# Fitting a nanobody to a BTB domain

This site on a BTB domain-containing protein from birds (Neognathae) posed a mixed chemical problem. Arginines and glutamates lay close to hydrophobic side chains and exposed backbone, so a binder had to cover greasy surface while accommodating charges of both signs.

The target sequence: MGGRVQISFPQHAAALLESLNLLRLEGKFCDVHVHVGGRIFPAHKSVLAAASPFFHDKLLLQDGARLLLPPAIDPDAFEGLLHLIYSGHGGGAGVPVGGSGGIL

The starting nanobody: QVQLQESGGGLVQAGGSLRLSCAVSGSDFRIHEMDWYRQAPGKQRELVASLYSNGSTEYADSVKGRFTITRDNAKNTVYLQMNSLKPEDTAVYYCHAIVSFRGPRGELSEYWGQGTQVTVSS

Predicted structure:
Amino acid sequence: MGGRVQISFPQHAAALLESLNLLRLEGKFCDVHVHVGGRIFPAHKSVLAAASPFFHDKLLLQDGARLLLPPAIDPDAFEGLLHLIYSGHGGGAGVPVGGSGGIL
Amino acid sequence: QVQLQESGGGLVQAGGSLRLSCAVSGSDFRIHEMDWYRQAPGKQRELVASLYSNGSTEYADSVKGRFTITRDNAKNTVYLQMNSLKPEDTAVYYCHAIVSFRGPRGELSEYWGQGTQVTVSS
């Protein structure tokens, strides 16, 4: 039974996502600039697309480094959505109940 | 803070060339994107060319193959080489930058120049 050594990376997904969030907050290795309500947020296309069918479809249609969200979307709500996407926690900036809740 | 200064505009005959320059000055910033926009009389401002921090470029279809955006990293200056100019290219050209400042913030800031007039006579 000598071949029973298993290598496991507990918390690997959480640690990787945390590292990606730090890169996002610094604007590093980002390949898209999300424009919403006159504010601009850098992000990673792969993270947005993996987390959200909406962004998956949107990014396929807008094949560029710029993503323009509709003017009705609340920039504070979008910022909260980014925190949720990159951390899995809805509590940091609060997830707005109103104007942009449909993105999730 | 960041300031953008355009130069190189003027009057040119159709088929001619101009090179616009945009010098970026300030402290403690990093450039993520440099763009040229233009606005003709009675029209909305439109994107002309973009240069991203990874070196990739994008162009409006109306200028593709005629205009080239480049950057001098040593001088924090971006250029727009405009060849084969047409009367339809007559506009005020604006430099635009998307930047970040020190520290993690999760948001970028945008800055605009004052614009430089390009007039292409037939």

All structures and binding outcomes here were computed, not measured. Residues are numbered sequentially along each chain, rather than by an antibody scheme. Each candidate was compared with the parent sequence, meaning the best design up to that point.

## 1. R30->L and L108->H

This double swap was assessed, and the predicted verdict was strongly detrimental. In the parent, R30 in CDR1 hydrogen-bonded to the backbone of target E26. L108 in CDR3 nestled against target H33, I40 and P42 and made a backbone hydrogen bond with I40. The candidate could not be placed reliably on the target, and neither swap could be blamed alone.

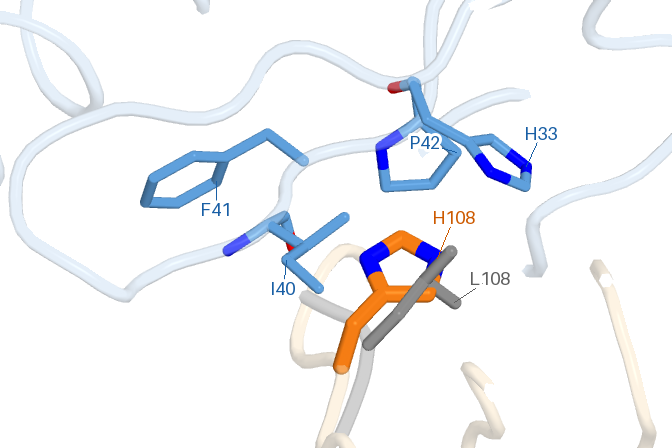
L108->H laid onto the parent's pose, with the old side chain gray, the new one orange and target H33, I40, F41 and P42 blue. Throughout, dashed lines are the polar contacts of just the one model drawn; a bond that most other predictions lack is treated as absent in the text.

## 2. G106->P

G106->P was evaluated for its effect on binding, and the computed call was very unfavorable. G106 in CDR3 had shared a backbone hydrogen bond with target L25, and the variant had no dependable binding mode. Proline lacks an amide hydrogen and restricts the backbone, either of which could have disrupted this contact.

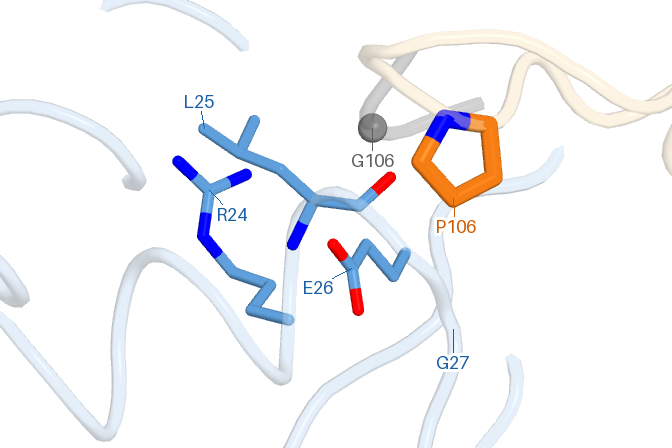
G106->P laid onto the parent's pose, beside target R24, L25, E26 and G27.

## 3. L108->M

The thing to know about L108->M is that it greatly weakened the predicted interaction. Methionine is also hydrophobic, yet no convincing complex emerged. The surface formed by target H33, I40 and P42 may have needed leucine's compact, branched shape.

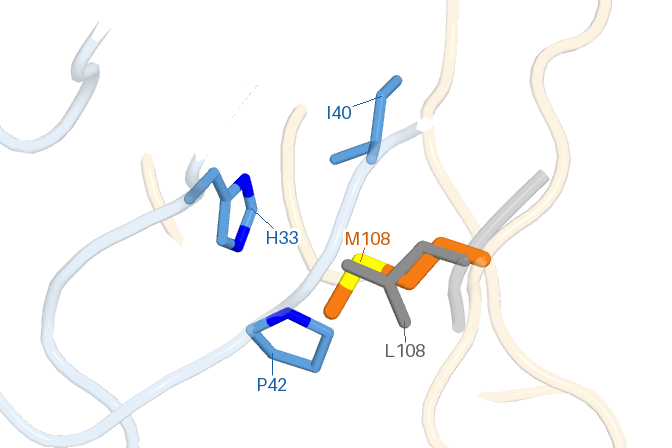
L108->M among target H33, I40 and P42.

## 4. E33->Y

The E33->Y variant lost much of its predicted affinity. Binder E33 in CDR1 had touched and hydrogen-bonded to target H33 while forming a salt bridge with target R66. Tyrosine removed the charge and added bulk, plausibly explaining why the binder's placement became uncertain.

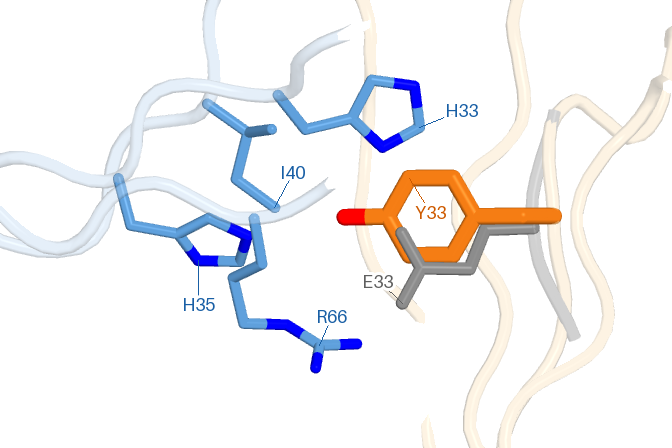
E33->Y laid onto the parent's pose, near target H33, H35, I40 and R66.

## 5. S50->E

For S50->E, the computed verdict was detrimental. S50 in CDR2 had hydrogen-bonded to target R66. Glutamate could in principle pair with that arginine, but it only grazed it, and binder E58 lost its hydrogen bond to the backbone of target A65. The longer side chain probably fitted poorly despite its complementary charge.

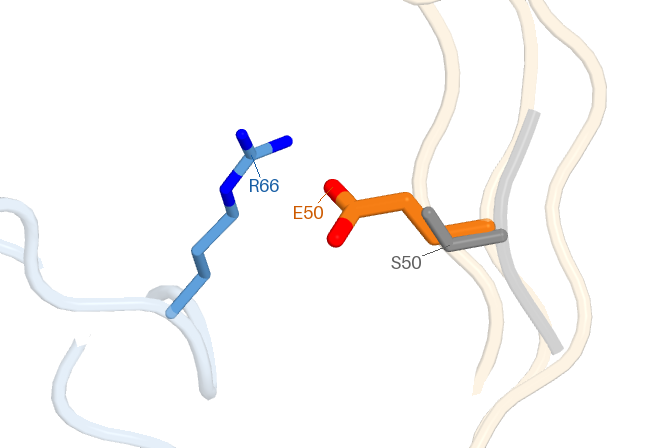
S50->E beside target R66.

## 6. E107->G

When E107->G was evaluated, the prediction was very unfavorable. E107 in CDR3 had rested against target R39 and F41 and formed a salt bridge with R39, although it also lay near the negative charge of target E79. The variant gave no trustworthy complex, perhaps because glycine both removed those contacts and loosened the loop.

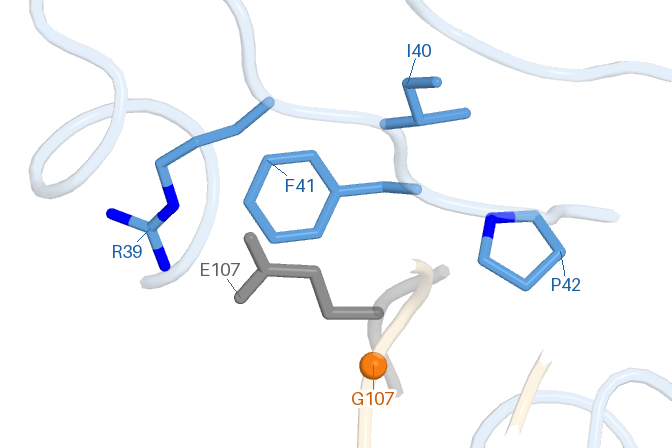
E107->G laid onto the parent's pose, near target R39, I40, F41 and P42.

## 7. H32->Y and E58->D

Together, H32->Y and E58->D sharply weakened the modelled interaction. Binder H32 had lain against target G27, while E58 in CDR2 reached the backbone of target A65. The larger ring or the shorter acid might have been responsible, but the paired swaps and an uncertain binding mode left the cause open.

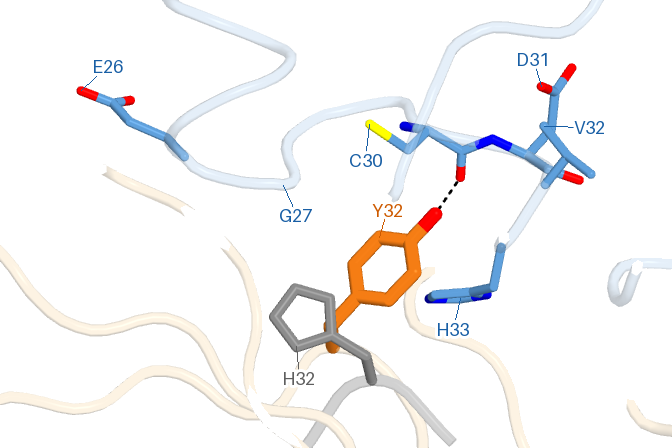
H32->Y near target E26, G27, C30, D31, V32 and H33.

## 8. E110->P

The E110->P variant gained predicted affinity. This CDR3 position leaned on target I40 both before and after, so the contacts alone did not explain the gain. Proline may have steadied the loop or offered isoleucine a less polar neighbor. This candidate became the parent sequence.

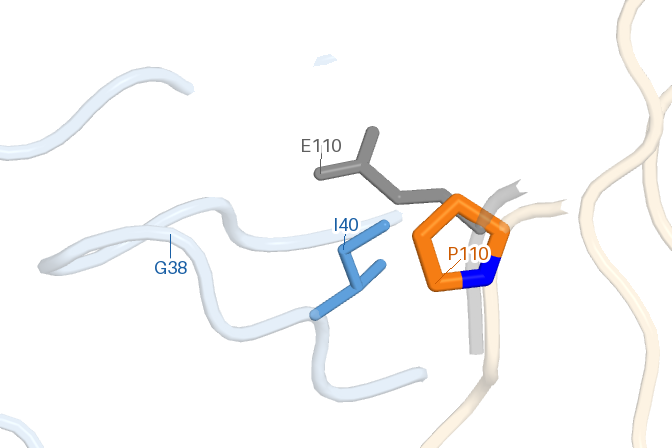
E110->P beside target G38 and I40.

## 9. H32->K

The H32->K variant was assessed as strongly detrimental to predicted binding. In CDR1, lysine replaced histidine's packing against target G27 with a hydrogen bond to that residue's backbone. Meanwhile, target R66 lost two contacts present in the current parent, a hydrogen bond from binder Y52 and a salt bridge from binder E58. The new bond apparently could not compensate.

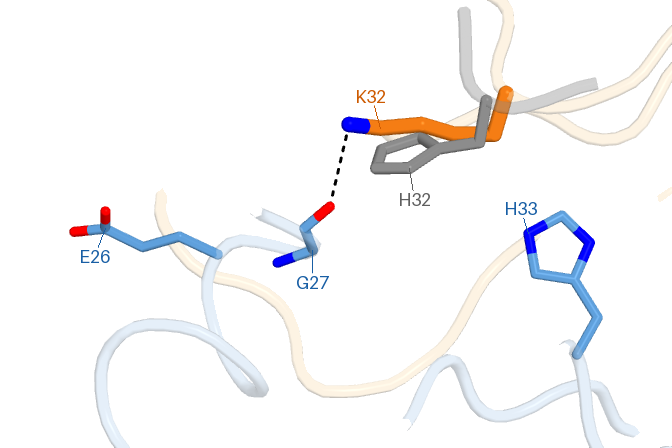
H32->K near target E26, G27 and H33.

## 10. D28->G and Y52->F

D28->G and Y52->F were evaluated together, and the computed call was favorable. Position 28 in CDR1 had no persistent target contact in either form. In CDR2, F52 kept the ring against target A65 but gave up tyrosine's hydrogen bond to target R66, suggesting that the hydroxyl was dispensable. Neither swap could be credited alone, and both entered the parent sequence.

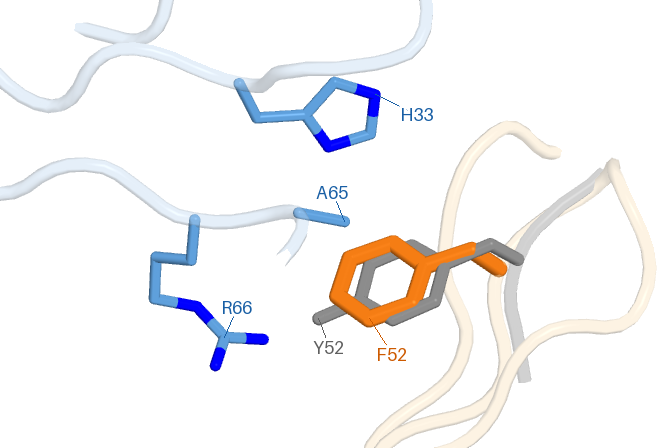
Y52->F beside target H33, A65 and R66.

## 11. H32->K

On the updated parent, H32->K greatly weakened the predicted interaction. The binder shifted, lysine only brushed target H33 instead of resting on G27, and binder R30 lost its hydrogen bond to target E26. In both backgrounds, lysine's effects spread to other positions, suggesting that histidine helped seat the nanobody.

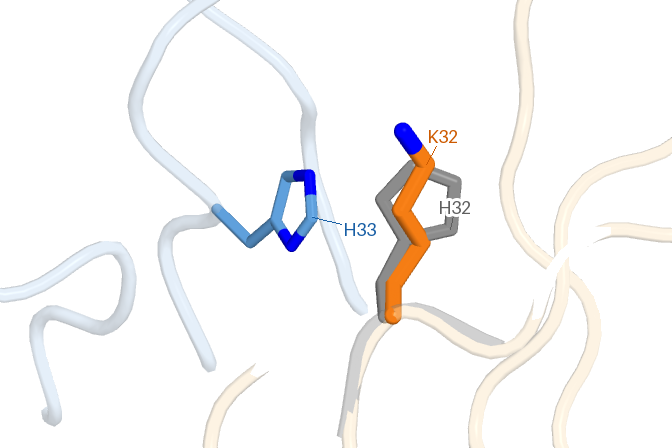
H32->K near target H33, with the parent laid onto the new pose.

## 12. E107->V

The E107->V variant lost predicted affinity. Valine kept contact with target F41 and removed the like-charge pairing with target E79, but sacrificed both packing and the salt bridge with target R39. Those contacts seemed to outweigh the repulsion. The remaining packing may explain why this setback was milder than glycine's.

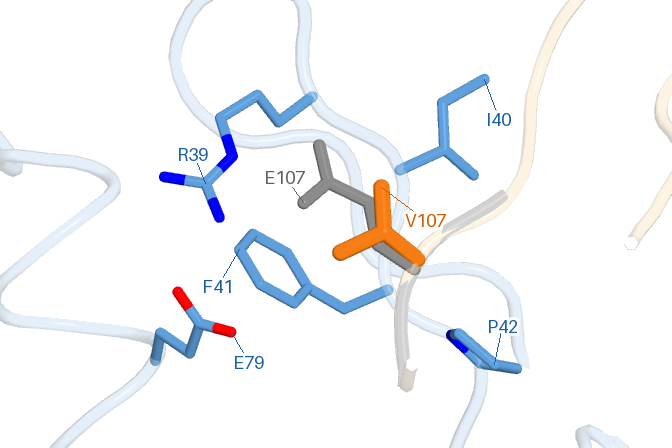
E107->V among target R39, I40, F41, P42 and E79.

## 13. P104->R

For P104->R, the predicted verdict was beneficial. P104 in CDR3 had touched target L25, whereas arginine sat near the like charge of target R39. Binder R105 took over the packing against L25 but lost its backbone hydrogen bond to it. These contacts offered no clear explanation, though removing proline may have let the loop settle differently. The swap was carried forward.

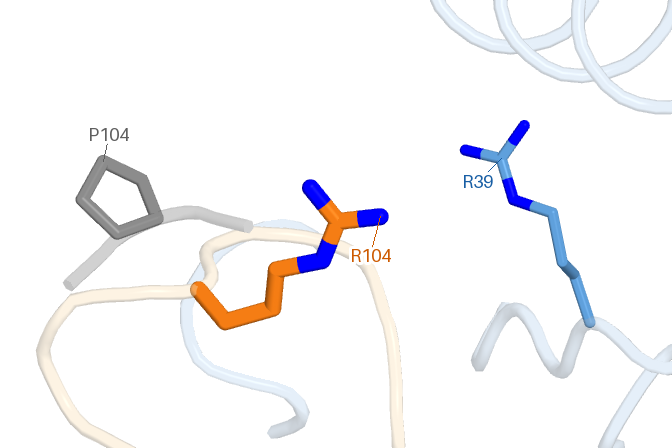
P104->R near target R39, with the parent laid onto the new pose.

## 14. L108->F

L108->F was evaluated, and the call on predicted binding was very unfavorable. Phenylalanine kept contact with target P42 but left H33 and I40 for L25, E26 and G27, losing the backbone bond to I40. Binder E107 also lost its hold on target R39 and F41, although binder F52 gained contact with target H33. The ring was probably too large for leucine's niche.

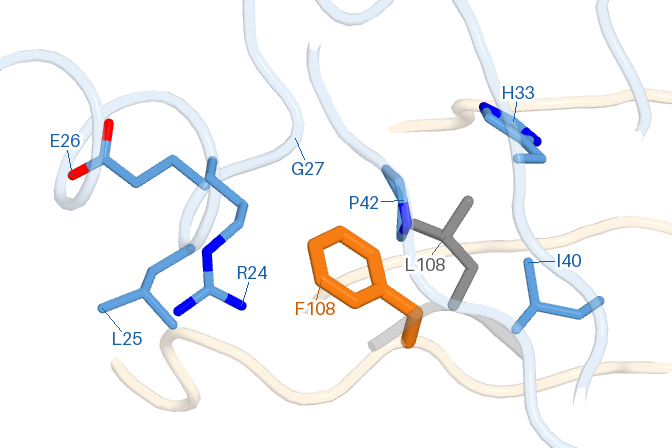
L108->F among target R24, L25, E26, G27, H33, I40 and P42.

## 15. R105->P

The thing to know about R105->P is that it left the predicted interaction about the same. Proline preserved this CDR3 position's packing against target L25 while dropping the parent's salt bridge to target E26, suggesting that the bridge added little. The parent sequence kept R105.

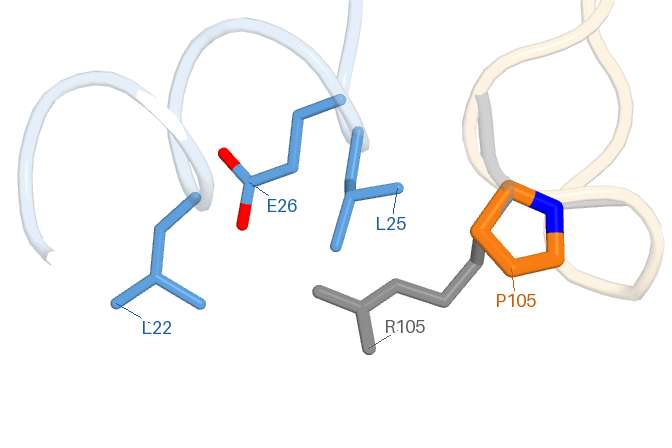
R105->P beside target L22, L25 and E26.

## 16. G106->L

The G106->L variant suffered a large loss of predicted affinity. Glycine had bonded to the backbone of target L25, and with leucine no reliable complex was found. Unlike proline, leucine retains an amide hydrogen, so the two results together pointed to a need for glycine's small size or backbone freedom.

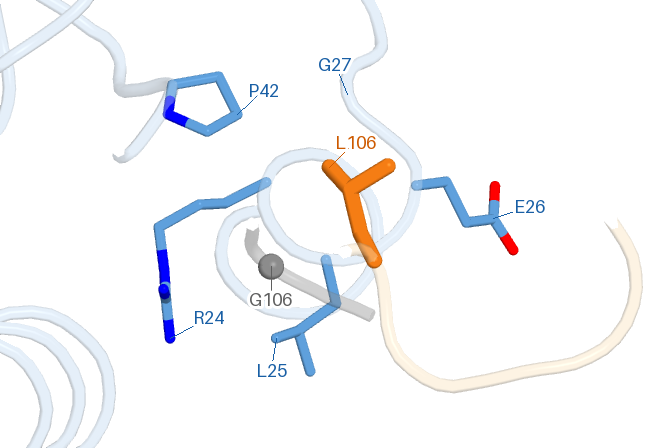
G106->L near target R24, L25, E26, G27 and P42.

## 17. R30->A and S100->G

For R30->A with S100->G, the computed verdict was inconsequential. Alanine gave up the hydrogen bond to the backbone of target E26, while position 100 in CDR3 made no lasting contact either way. That bond therefore looked expendable, hinting that L108->H had been the greater problem in candidate 1. Neither swap was kept.

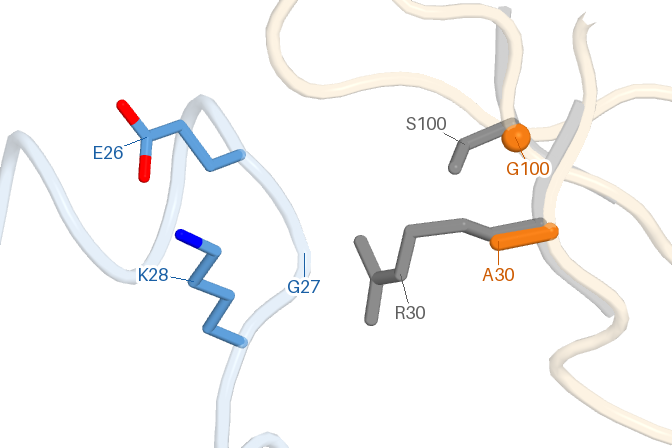
R30->A and S100->G, with target E26, G27 and K28.

## What this target wants from a binder

The best design was candidate 13, which combined D28->G, Y52->F, P104->R and E110->P. It was predicted to bind far better than the starting nanobody, with a confidently modelled interface.

Its sequence: QVQLQESGGGLVQAGGSLRLSCAVSGSGFRIHEMDWYRQAPGKQRELVASLFSNGSTEYADSVKGRFTITRDNAKNTVYLQMNSLKPEDTAVYYCHAIVSFRGRRGELSPYWGQGTQVTVSS

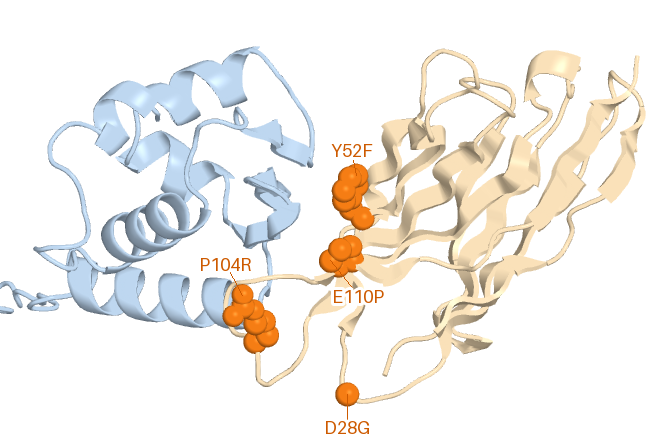
The final complex, with the target pale blue, the binder pale orange and side chains that differ from the start as orange spheres.

The predictions favored an interface built around binder positions 106 to 108: glycine against the backbone of target L25, glutamate reaching target R39 and F41, and leucine fitted among target H33, I40 and P42. A second center surrounded target R66 with the binder's acidic E33, D35 and E58 and its small, polar S50, although D35 was never varied. Histidine was preferred at binder position 32, beside target G27.

Around these centers, the predictions favored proline at binder position 110 and arginine at 104, accepted phenylalanine at 52, and tolerated proline at 105. They argued against enlarging G106, reshaping L108, removing the acid at 33 or 107, or placing lysine at 32 or glutamate at 50. At these positions, size and shape appeared to matter as much as matching charge or hydrophobicity.